Substitutions in an antibody Fv directed at Sphingomonas thymidylate synthase

A glutamate projects from a helix of the target, thymidylate synthase from Sphingomonas, placing a negative charge beside a patch of leucines and the edge of a strand. This is the site that an antibody Fv occupies in the designs below. Every structure and outcome here is a computer's prediction about the interface, and none is a laboratory measurement.

Target sequence: MARADLDTPVRRSTSAATAEIDGQLVALDINKGVCYGLNEVGTRIWGLIDAPMSARAISAILVDEYDVDQATAEEQTLDLILELLAAELAISA

Starting Fv: VH: QVQLQQSGPRLVRPSQTLSLTCAISGDSVKPSAIKVSWIRQSPSRGLEWLGRTSFSFPWLNEYAVSVKSRITVNPDTSRNQFTLQLNSVTPEDTALYYCARTTTEDDSPIFDYWGQGTLVTVSS VL: QSALTQPASVSGSPGQSITISCTGTSSDVGYIDYITWYQQHPDKAPKVLLYYVSKRFSGVSSRFSGSKSGNTASLTISGLQAEDQADYHCSSSLGGGAAVFGGGTKLTVL

A model of the two together, with the target as the first chain:
């Protein structure tokens, strides 16, 4: 699995079927037998990585849109990006 | 030292919702680093991973497809707890339910600390 | 359909070495490099022994070792002791934090 830091651009993978229900993303990987769910903020991040974007750039947007400080946004966005990479829902661009 | 504390046994009737809690102590000061899985064990199916969640502002939950339509796992950051809800239970859901901290070492998920388990019996 | 196959039981005498196998049967568990082994005594929660096939978790005796060959991972217990009598489970990653477990192996120390 590729390493990612705050400045690594990532984008969506095409490996899973997705749908949005009540503002939250649901994804299904039939081959793995795993279903994924993102909360509203996670779903916003998913929308932002339709094109390559780094966790730092994403975090700057989240600080403008949510009540969160920059350090927390960076730490937790990077953690989510690493989870998306591990689940193969995202890839390094 | 991390400890996971689970509530006591449950007797649930078919079609009802099972609700379980798992409280974490000892290493809960960094919420984004704490991820918890729910795993159940029965004589007929052995150990089954059911799902995972985390304490995080944006979160990704993972669920086994076998239970995806019935399961919800949620963090409760204010109480350092994780919850499991399993809707529409049947006797096939009778099992010992564990929560376990999930960490990743060398890209491998590891369940390194386990609660003692909550025995759940679904019986009419 | 089991994705990881373990023998139902194995046995050995004190002082011997025994091996427990865990074999992947499909591509969704073909990442045999991510096999983790757990020991479970009666009425206790499982505890991790090895991860990434052969790495010992902190505090685990060097009597426990792991290896792989082809699509089979193996747990070897050397110098078998009565306290080793337990159930042993392998697991593999499904990606992210998701996992699948083998059916488990009961070890009897004779």
């Amino acid at each position: 699995m590729a390493r990612a830091d705050l400045d690594t651009p990532v984008r969506r993978s095409t490996s899973a079927a997705t749908a949005e229900i009540d503002g939250q993303l649901v994804a299904l990987d039939i081959n793995k037998g795993v279903c994924y769910g993102l909360n509203e903020v996670g779903t916003r991040i998913w929308g932002l990585i339709d094109a390559p974007m780094s966790a730092r750039a994403i975090s700057a947007i989240l600080v403008d849109e949510y009540d969160v400080d920059q350090a927390t946004a960076e730490e937790q966005t990077l953690d989510l990006i690493l989870e998306l990479l591990a689940a193969e829902l995202a890839i390094s661009a | 030292q991390v400890q996971l504390q689970q509530s006591g046994p449950r007797l649930v009737r078919p079609s009802q919702t099972l609700s379980l809690t798992c409280a974490i102590s000892g290493d809960s000061v960094k919420p984004s680093a704490i991820k918890v899985s729910w795993i159940r064990q029965s004589p007929s199916r052995g150990l089954e991973w059911l799902g995972r969640t985390s304490f995080s502002f944006p979160w990704l939950n993972e669920y086994a497809v076998s239970v995806k339509s019935r399961i919800t796992v949620n963090p409760d950051t204010s109480r350092n707890q994780f919850t499991l809800q399993l809707n529409s239970v049947t006797p096939e859901d009778t099992a010992l339910y564990y929560c376990a901290r999930t960490t990743t070492e060398d890209d491998s998920p590891i369940f390194d600390y386990w609660g003692q388990g909550t025995l759940v019996t679904v019986s009419s | 359909q089991s994705a990881l196959t373990q023998p139902a039981s194995v046995s050995g005498s004190p002082g011997q070495s025994i091996t427990i196998s865990c074999t992947g049967t499909s591509s969704d568990v073909g990442y045999i490099d991510y096999i983790t082994w757990y020991q479970q005594h009666p009425d206790k929660a499982p505890k991790v022994l090895l991860y990434y096939v052969s790495k010992r978790f902190s505090g685990v005796s060097s009597r426990f070792s792991g290896s792989k060959s082809g699509n089979t991972a193996s747990l070897t217990i050397s110098g078998l002791q009565a306290e080793d009598q337990a159930d042993y489970h392998c697991s593999s990653s499904l990606g992210g934090g998701a996992a699948v477990f083998g059916g488990g192996t009961k070890l009897t120390v004779l």

Heavy and light chain residues carry the prefixes H: and L:, while target residues have none. Numbering is sequential along each chain and follows no antibody scheme.

At the start, CDR-H2 and the framework after it run along the target strand, pairing backbones with Gly33, Cys35, Gly37 and Asn39. The glutamate, Glu83, forms salt bridges with H:Lys35 and H:Arg52. Each design is compared with the parent sequence, meaning the best so far, and its substitutions are carried forward only if it improves on that parent.

1. H:Leu60→Tyr is predicted to be deleterious. The CDR-H2 leucine rests against Tyr36, Leu38 and Glu83. Tyrosine keeps these neighbors and reaches Leu80 and Leu84, while H:Lys35 loses its close fit against Glu83. The larger, more polar ring may suit this patch poorly despite touching more of it.

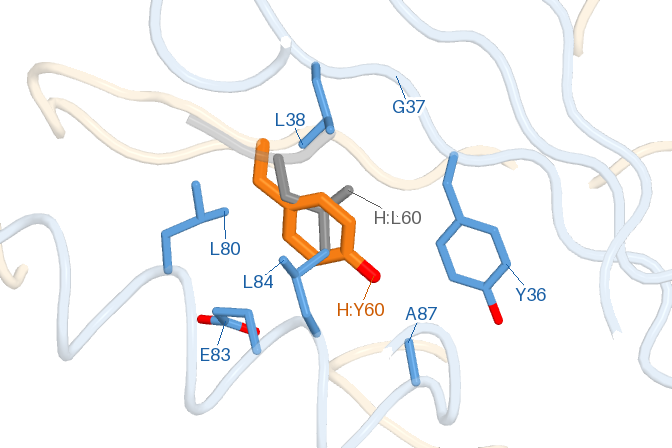
H:Leu60→Tyr near Tyr36, Leu38, Leu80 and Glu83, with the old side chain gray, the new one orange and target residues blue. Each close-up shows one of several predicted models, with close polar atoms joined by dashes; the text counts only contacts that most of the models share.

2. H:Ser32→Gln + L:Asp28→Tyr + L:Leu94→Gln gives a poorer predicted binder. H:Gln32 meets Gln76 as serine does, and neither residue at L:28 steadily touches the target. In CDR-L3, L:Gln94 gives up leucine's hydrophobic contact with Val34 and only grazes Lys32, a plausible cost, though it is not tested alone.

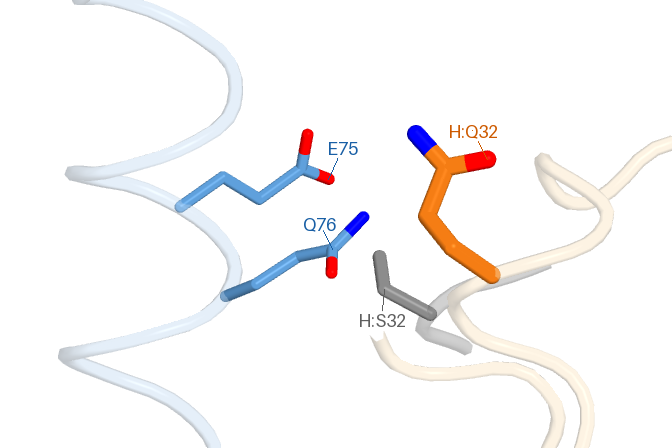
H:Ser32→Gln beside Glu75 and Gln76.

3. H:Arg52→Tyr + H:Pro58→Thr + H:Trp59→Val is predicted to be neutral. Tyrosine replaces the salt bridge to Glu83 with a hydrogen bond and packing, while H:Lys35 loses its packing there. Threonine, close to proline in size, still meets Val41, Ile45 and Leu80, and hydrogen bonds to the Gln76 backbone. Valine preserves the main-chain bonds to Asn39. These changes may each be mild, or may offset one another.

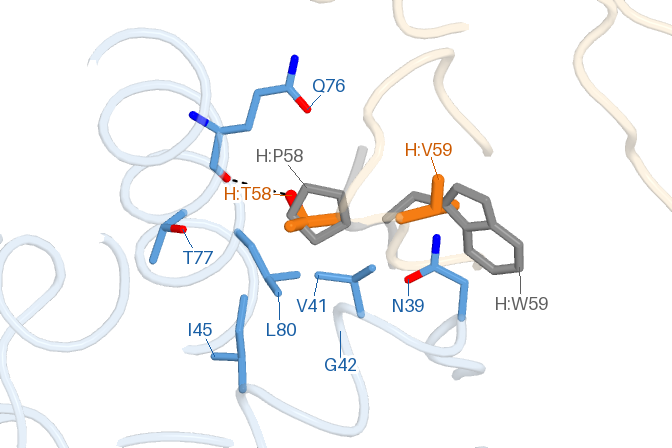
H:Pro58→Thr + H:Trp59→Val with Asn39, Val41, Ile45, Gln76 and Leu80.

4. With H:Ser32→Arg + H:Pro58→Asn + H:Leu60→Trp, the Fv is expected to be a weaker binder. Arginine leaves Gln76 for a salt bridge with Glu75, asparagine keeps proline's neighbors, and tryptophan extends to Leu80, Leu84, Ala87 and Leu89. However, H:Trp59 loses a backbone hydrogen bond to Asn39. Bulk at H:60 or an amide in hydrophobic surroundings at H:58 could be straining the loop.

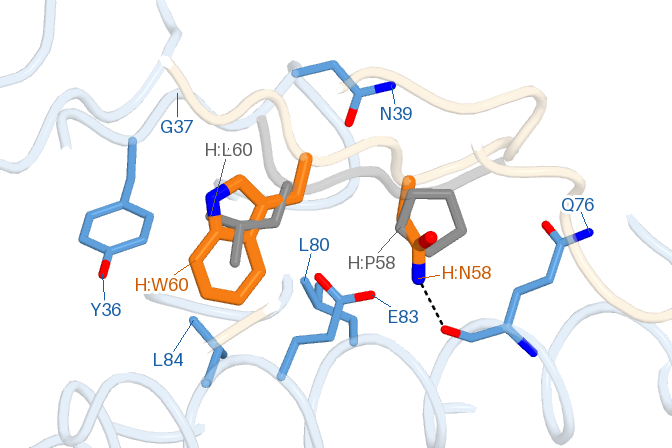
H:Leu60→Trp + H:Pro58→Asn with Tyr36, Asn39, Gln76, Leu80 and Leu84.

5. H:Leu60→Ile + L:Leu94→Asp is predicted to be strongly deleterious. The Fv can no longer be placed reliably on the target, so the new contacts are unknown. Isoleucine branches closer to the backbone and may fit poorly against Tyr36 and Leu38, while aspartate brings charge to a position that lies against Val34 in the parent. Either could be responsible.

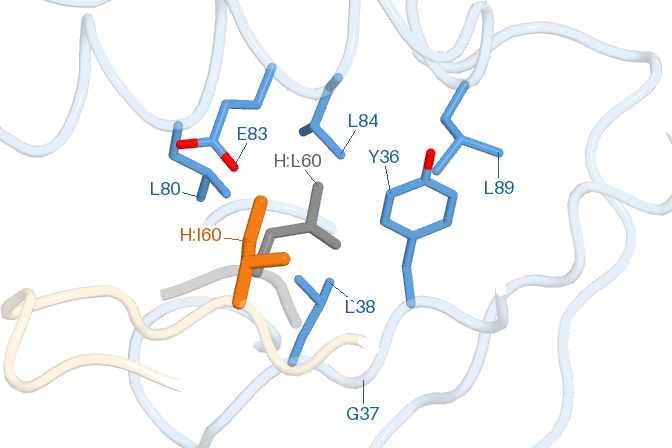
H:Leu60→Ile with Tyr36, Leu38, Glu83 and Leu84.

6. H:Lys35→His + H:Pro58→Trp + H:Trp59→Ser gives a better predicted binder and becomes the parent sequence. Histidine gives up the salt bridges to Asp79 and Glu83, tryptophan exchanges Ile45 and Leu80 for Leu62 and Ala73, and serine loses the bonds to Asn39. H:Phe57 also leaves Val68, but H:Leu60 gains Leu89 and a backbone hydrogen bond to Glu83. With so much lost, the contacts do not readily explain the gain.

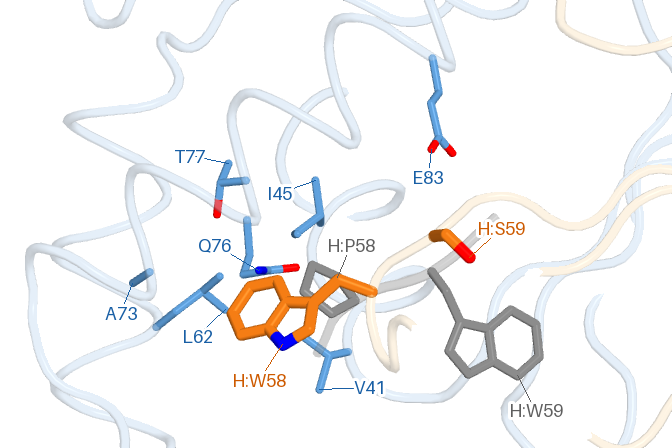
H:Pro58→Trp + H:Trp59→Ser with Val41, Leu62, Ala73, Gln76 and Glu83.

7. H:Leu60→Lys + L:Val29→Met is expected to be a much weaker binder, with no dependable model of the complex. In the parent, L:Val29 only brushes Asn31, whereas H:Leu60 sits among Tyr36, Leu38, Leu84 and Leu89. Burying a charge there is the likelier problem, even with Glu83 nearby.

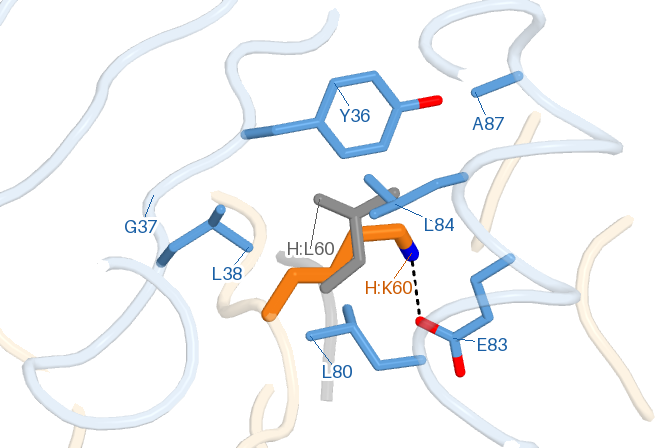
H:Leu60→Lys with Tyr36, Leu38, Glu83 and Leu84.

8. H:Asn61→Tyr + L:Gly95→Glu makes a far poorer predicted binder. Tyrosine keeps the backbone pairing with Gly37 and leans against that residue. Glutamate, replacing a glycine that skims Lys32 and Ala86, presses against Ala86 and the like-charged Glu88. CDR-L3 loses its Val34 contacts and the backbone bond from L:Gly96 to Ala86, suggesting that repulsion or added bulk displaces the loop.

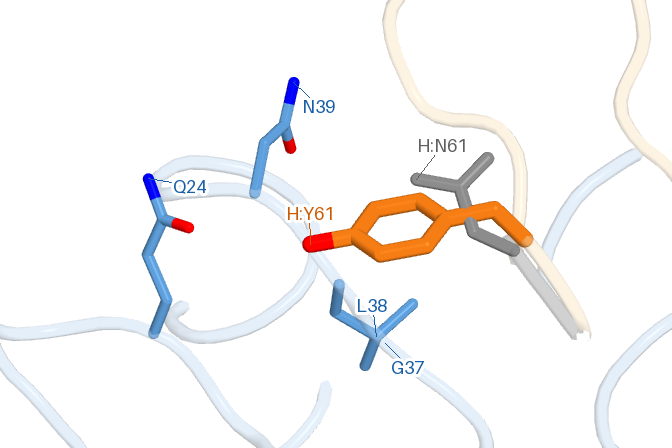
H:Asn61→Tyr with Gln24, Gly37, Leu38 and Asn39.

9. The pair H:Phe57→Arg + L:Gly95→Tyr is predicted to be deleterious. Arginine retains the backbone hydrogen bond to Asn39, and tyrosine makes fuller contact with Lys32 and Ala86. Again L:Leu94 leaves Val34 and L:Gly96 loses its bond to Ala86, and H:Asp107 also parts from Met1. The recurring losses suggest that L:95 has little room for a large side chain.

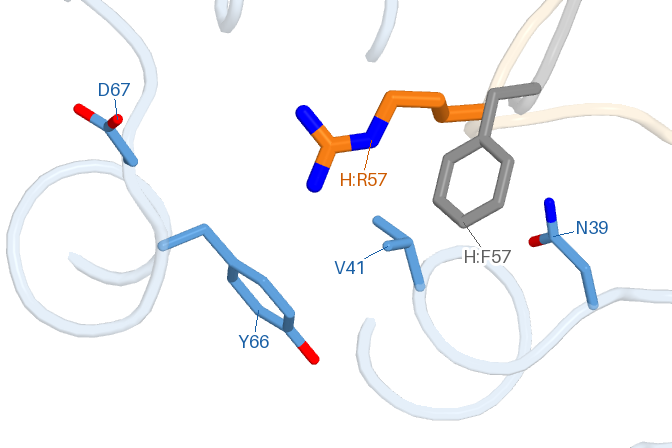
H:Phe57→Arg with Asn39, Val41, Tyr66 and Asp67.

10. H:Trp58→Pro is predicted to be beneficial and is carried forward. Proline leaves Leu62 and Ala73 for Ile45 and Leu80, and H:Ser59 now makes backbone hydrogen bonds to Asn39. H:Phe57 gains Tyr66, although hydrogen bonds to Gln76, Glu83 and Ala86 are lost elsewhere. The compact ring probably seats the loop better, and design 6 appears to improve in spite of its tryptophan.

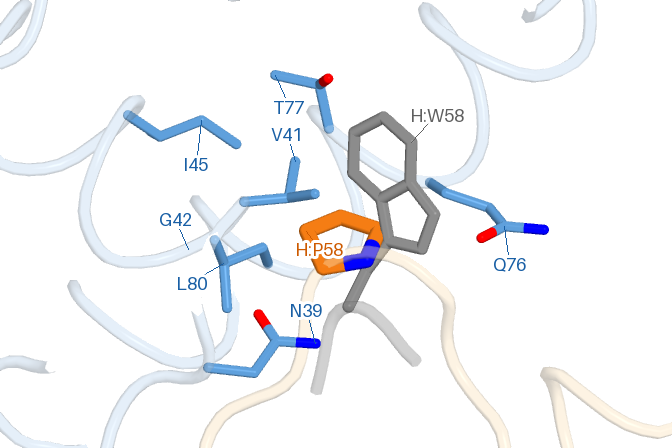
H:Trp58→Pro with Asn39, Val41, Ile45, Gln76 and Leu80.

11. H:Ser56→His yields a poorer predicted binder. Serine lightly touches Asn39 and Gln76, whereas histidine lies against Gln76 and Asp79 and hydrogen bonds to the latter. Meanwhile, H:Lys30 loses contact with Glu75. The ring may gain its contacts at the expense of neighboring CDR-H1.

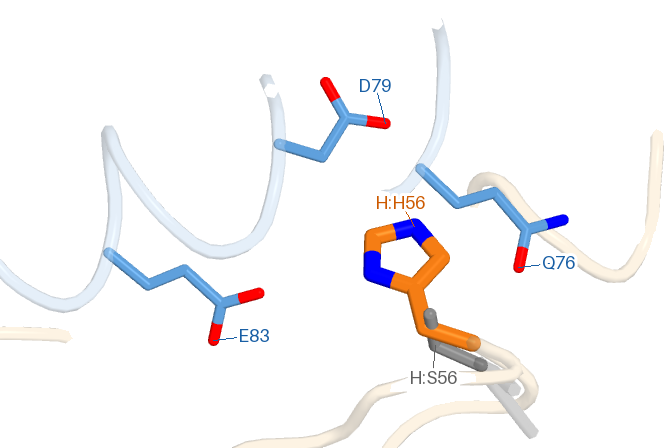
H:Ser56→His with Gln76, Asp79 and Glu83.

12. H:Pro58→Arg + H:Leu60→Ser is expected to be a far weaker binder, and its position on the target is uncertain. A long, charged side chain replaces the proline facing Val41, Ile45 and Leu80, and a small polar one replaces the leucine facing Tyr36, Leu38 and Leu84. Both plausibly spoil hydrophobic packing.

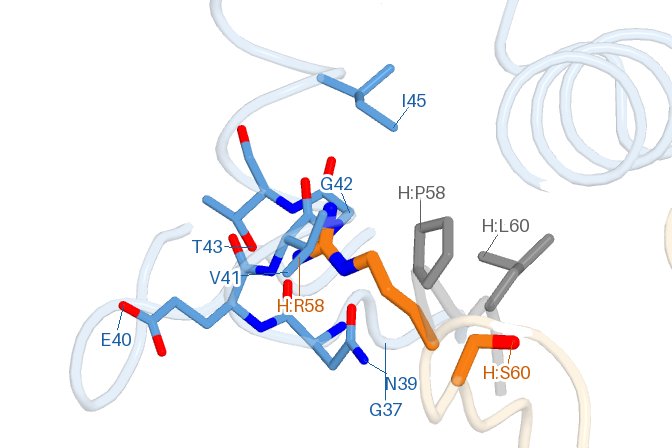
H:Pro58→Arg + H:Leu60→Ser laid onto the parent's pose, with Gly37, Asn39, Val41 and Ile45.

13. H:His35→Lys is predicted to be neutral, so histidine stays. Lysine exchanges simple contact with Glu83 for salt bridges to Asp79 and Glu83, whose attraction may only repay the cost of shedding water. Together with design 10, this points to H:Trp59→Ser as the useful substitution in design 6.

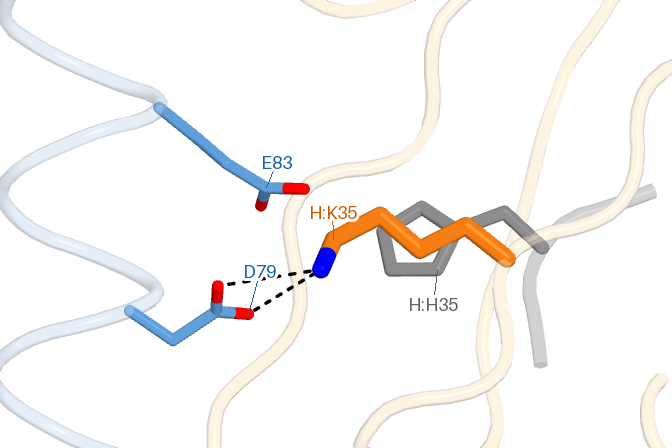
H:His35→Lys beside Asp79 and Glu83.

14. With H:Val29→Gly + H:Ser59→Arg, the Fv is expected to be a stronger binder, and both substitutions enter the parent sequence. Arginine keeps the backbone bonds to Asn39 and lies against it in place of serine's side-chain hydrogen bond. H:Ser56 gains a hydrogen bond to Gln76, and H:Tyr63 settles against Cys35. Neither residue at H:29 steadily meets the target, but glycine could act through loop shape, so the credit cannot be assigned.

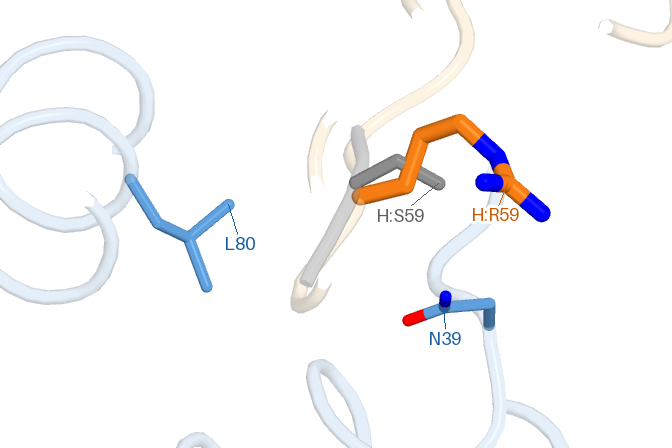
H:Ser59→Arg with Asn39 and Leu80.

15. H:Ser56→Leu + H:Leu60→Asp + H:Asp107→Tyr is predicted to be strongly deleterious, leaving no trustworthy arrangement of the complex. The design removes the hydroxyl that bonds to Gln76 and the CDR-H3 charge that pairs with Arg3. It also aims an acid at the hydrophobic patch beside Glu83, which is likely to be especially costly.

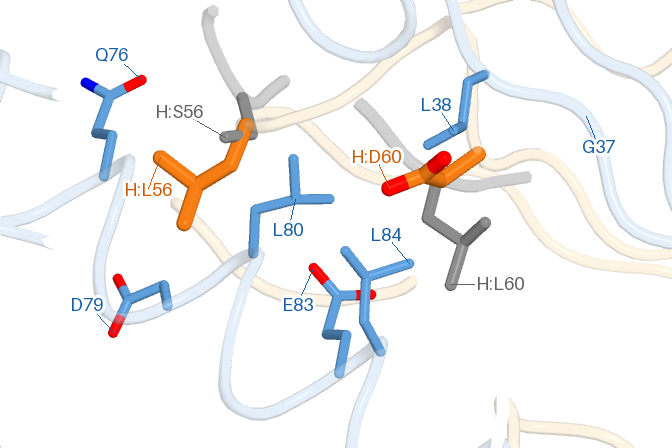
H:Leu60→Asp + H:Ser56→Leu laid onto the parent's pose, with Leu38, Gln76, Glu83 and Leu84.

16. H:Arg52→Lys + L:Tyr31→Phe leaves predicted binding about the same. Lysine preserves the salt bridge to Glu83, and neither ring at L:31 steadily engages the target. New contacts from H:His35 to Glu83 and H:Phe57 to Leu62 may balance the loss of the H:Ser56 bond to Gln76 and of H:Tyr63 packing against Cys35.

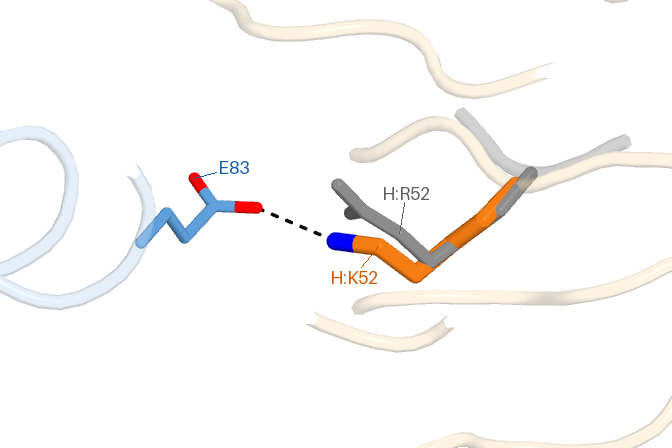
H:Arg52→Lys beside Glu83.

17. H:Thr103→Val + H:Asp107→Gly + L:Ile32→Arg is predicted to be neutral. H:103 has no steady target contact either way, and glycine gives up Met1 and the salt bridge to Arg3. Unlike isoleucine, L:Arg32 reaches the target, forming a salt bridge with Glu88, which also gains a hydrogen bond from L:Tyr31. One peripheral charge pair may be standing in for another.

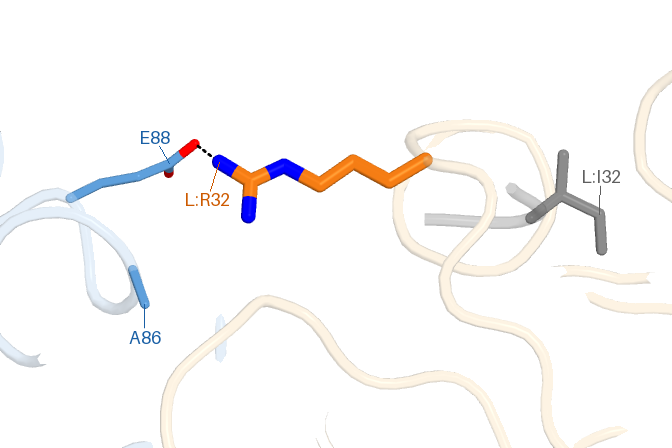
L:Ile32→Arg with Ala86 and Glu88, the parent laid onto the new pose.

18. H:Phe57→Ser + H:Asn61→Tyr is an equally good predicted binder, or nearly so, and the parent is retained. Serine loses the ring's contacts with Val41, Val68 and Gln76 but keeps the backbone bonds to Asn39 and Gln76. Tyrosine still pairs with Gly37. Both positions seem to work mainly through their backbones, which makes L:Gly95→Glu the likelier cause of the loss in design 8.

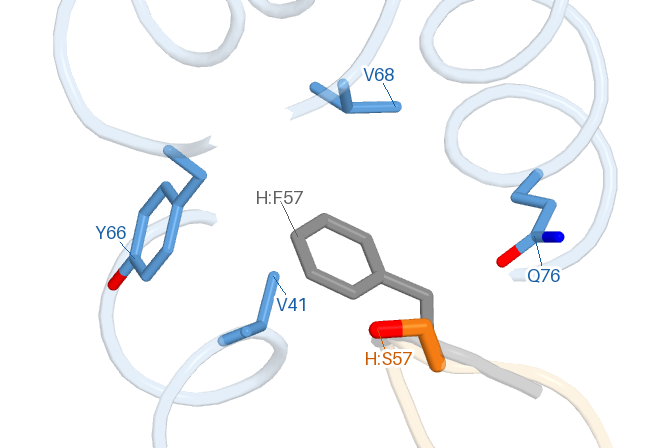
H:Phe57→Ser with Val41, Tyr66, Val68 and Gln76.

The best sequence overall is design 14, a far better predicted binder than the start, with a confidently modelled interface. Its net changes are H:Val29→Gly + H:Lys35→His + H:Trp59→Arg.

Final Fv: VH: QVQLQQSGPRLVRPSQTLSLTCAISGDSGKPSAIHVSWIRQSPSRGLEWLGRTSFSFPRLNEYAVSVKSRITVNPDTSRNQFTLQLNSVTPEDTALYYCARTTTEDDSPIFDYWGQGTLVTVSS VL: QSALTQPASVSGSPGQSITISCTGTSSDVGYIDYITWYQQHPDKAPKVLLYYVSKRFSGVSSRFSGSKSGNTASLTISGLQAEDQADYHCSSSLGGGAAVFGGGTKLTVL

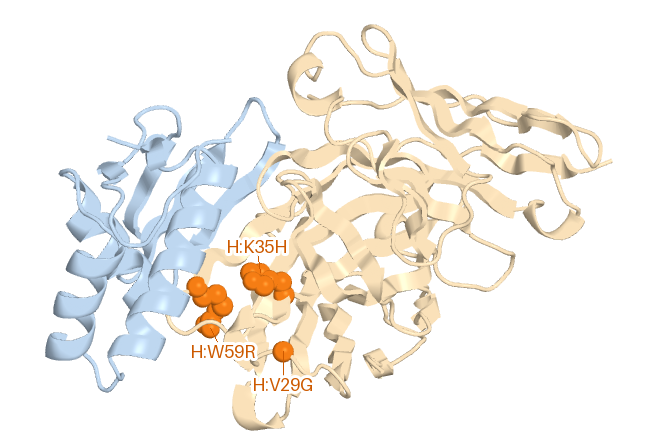
The whole final complex, with the target pale blue, the Fv pale orange and side chains that differ from the start as orange spheres.

Against this target, the predictions favor a binder whose backbone at H:59, H:61, H:63 and H:65 pairs with the stretch from Gly33 to Asn39. They favor leucine at H:60, against Tyr36, Leu38 and Leu84: every design replacing it fares worse, although only tyrosine is tested alone. H:58 suits a compact residue such as proline, facing Val41, Ile45 and Leu80. At H:59, serine appears preferable to tryptophan, and arginine does better still when accompanied by H:Gly29.

Around this core, the predictions favor a small serine at H:56, a hydrophobic L:Leu94 against Val34, and glycine at L:95. Glu83 accepts several polar partners at H:35 and H:52, and extra salt bridges bring no clear predicted gain. The changes to avoid are charged or bulky residues at H:58 and H:60, polar ones at L:94, and large ones at L:95, especially an acid facing Glu88.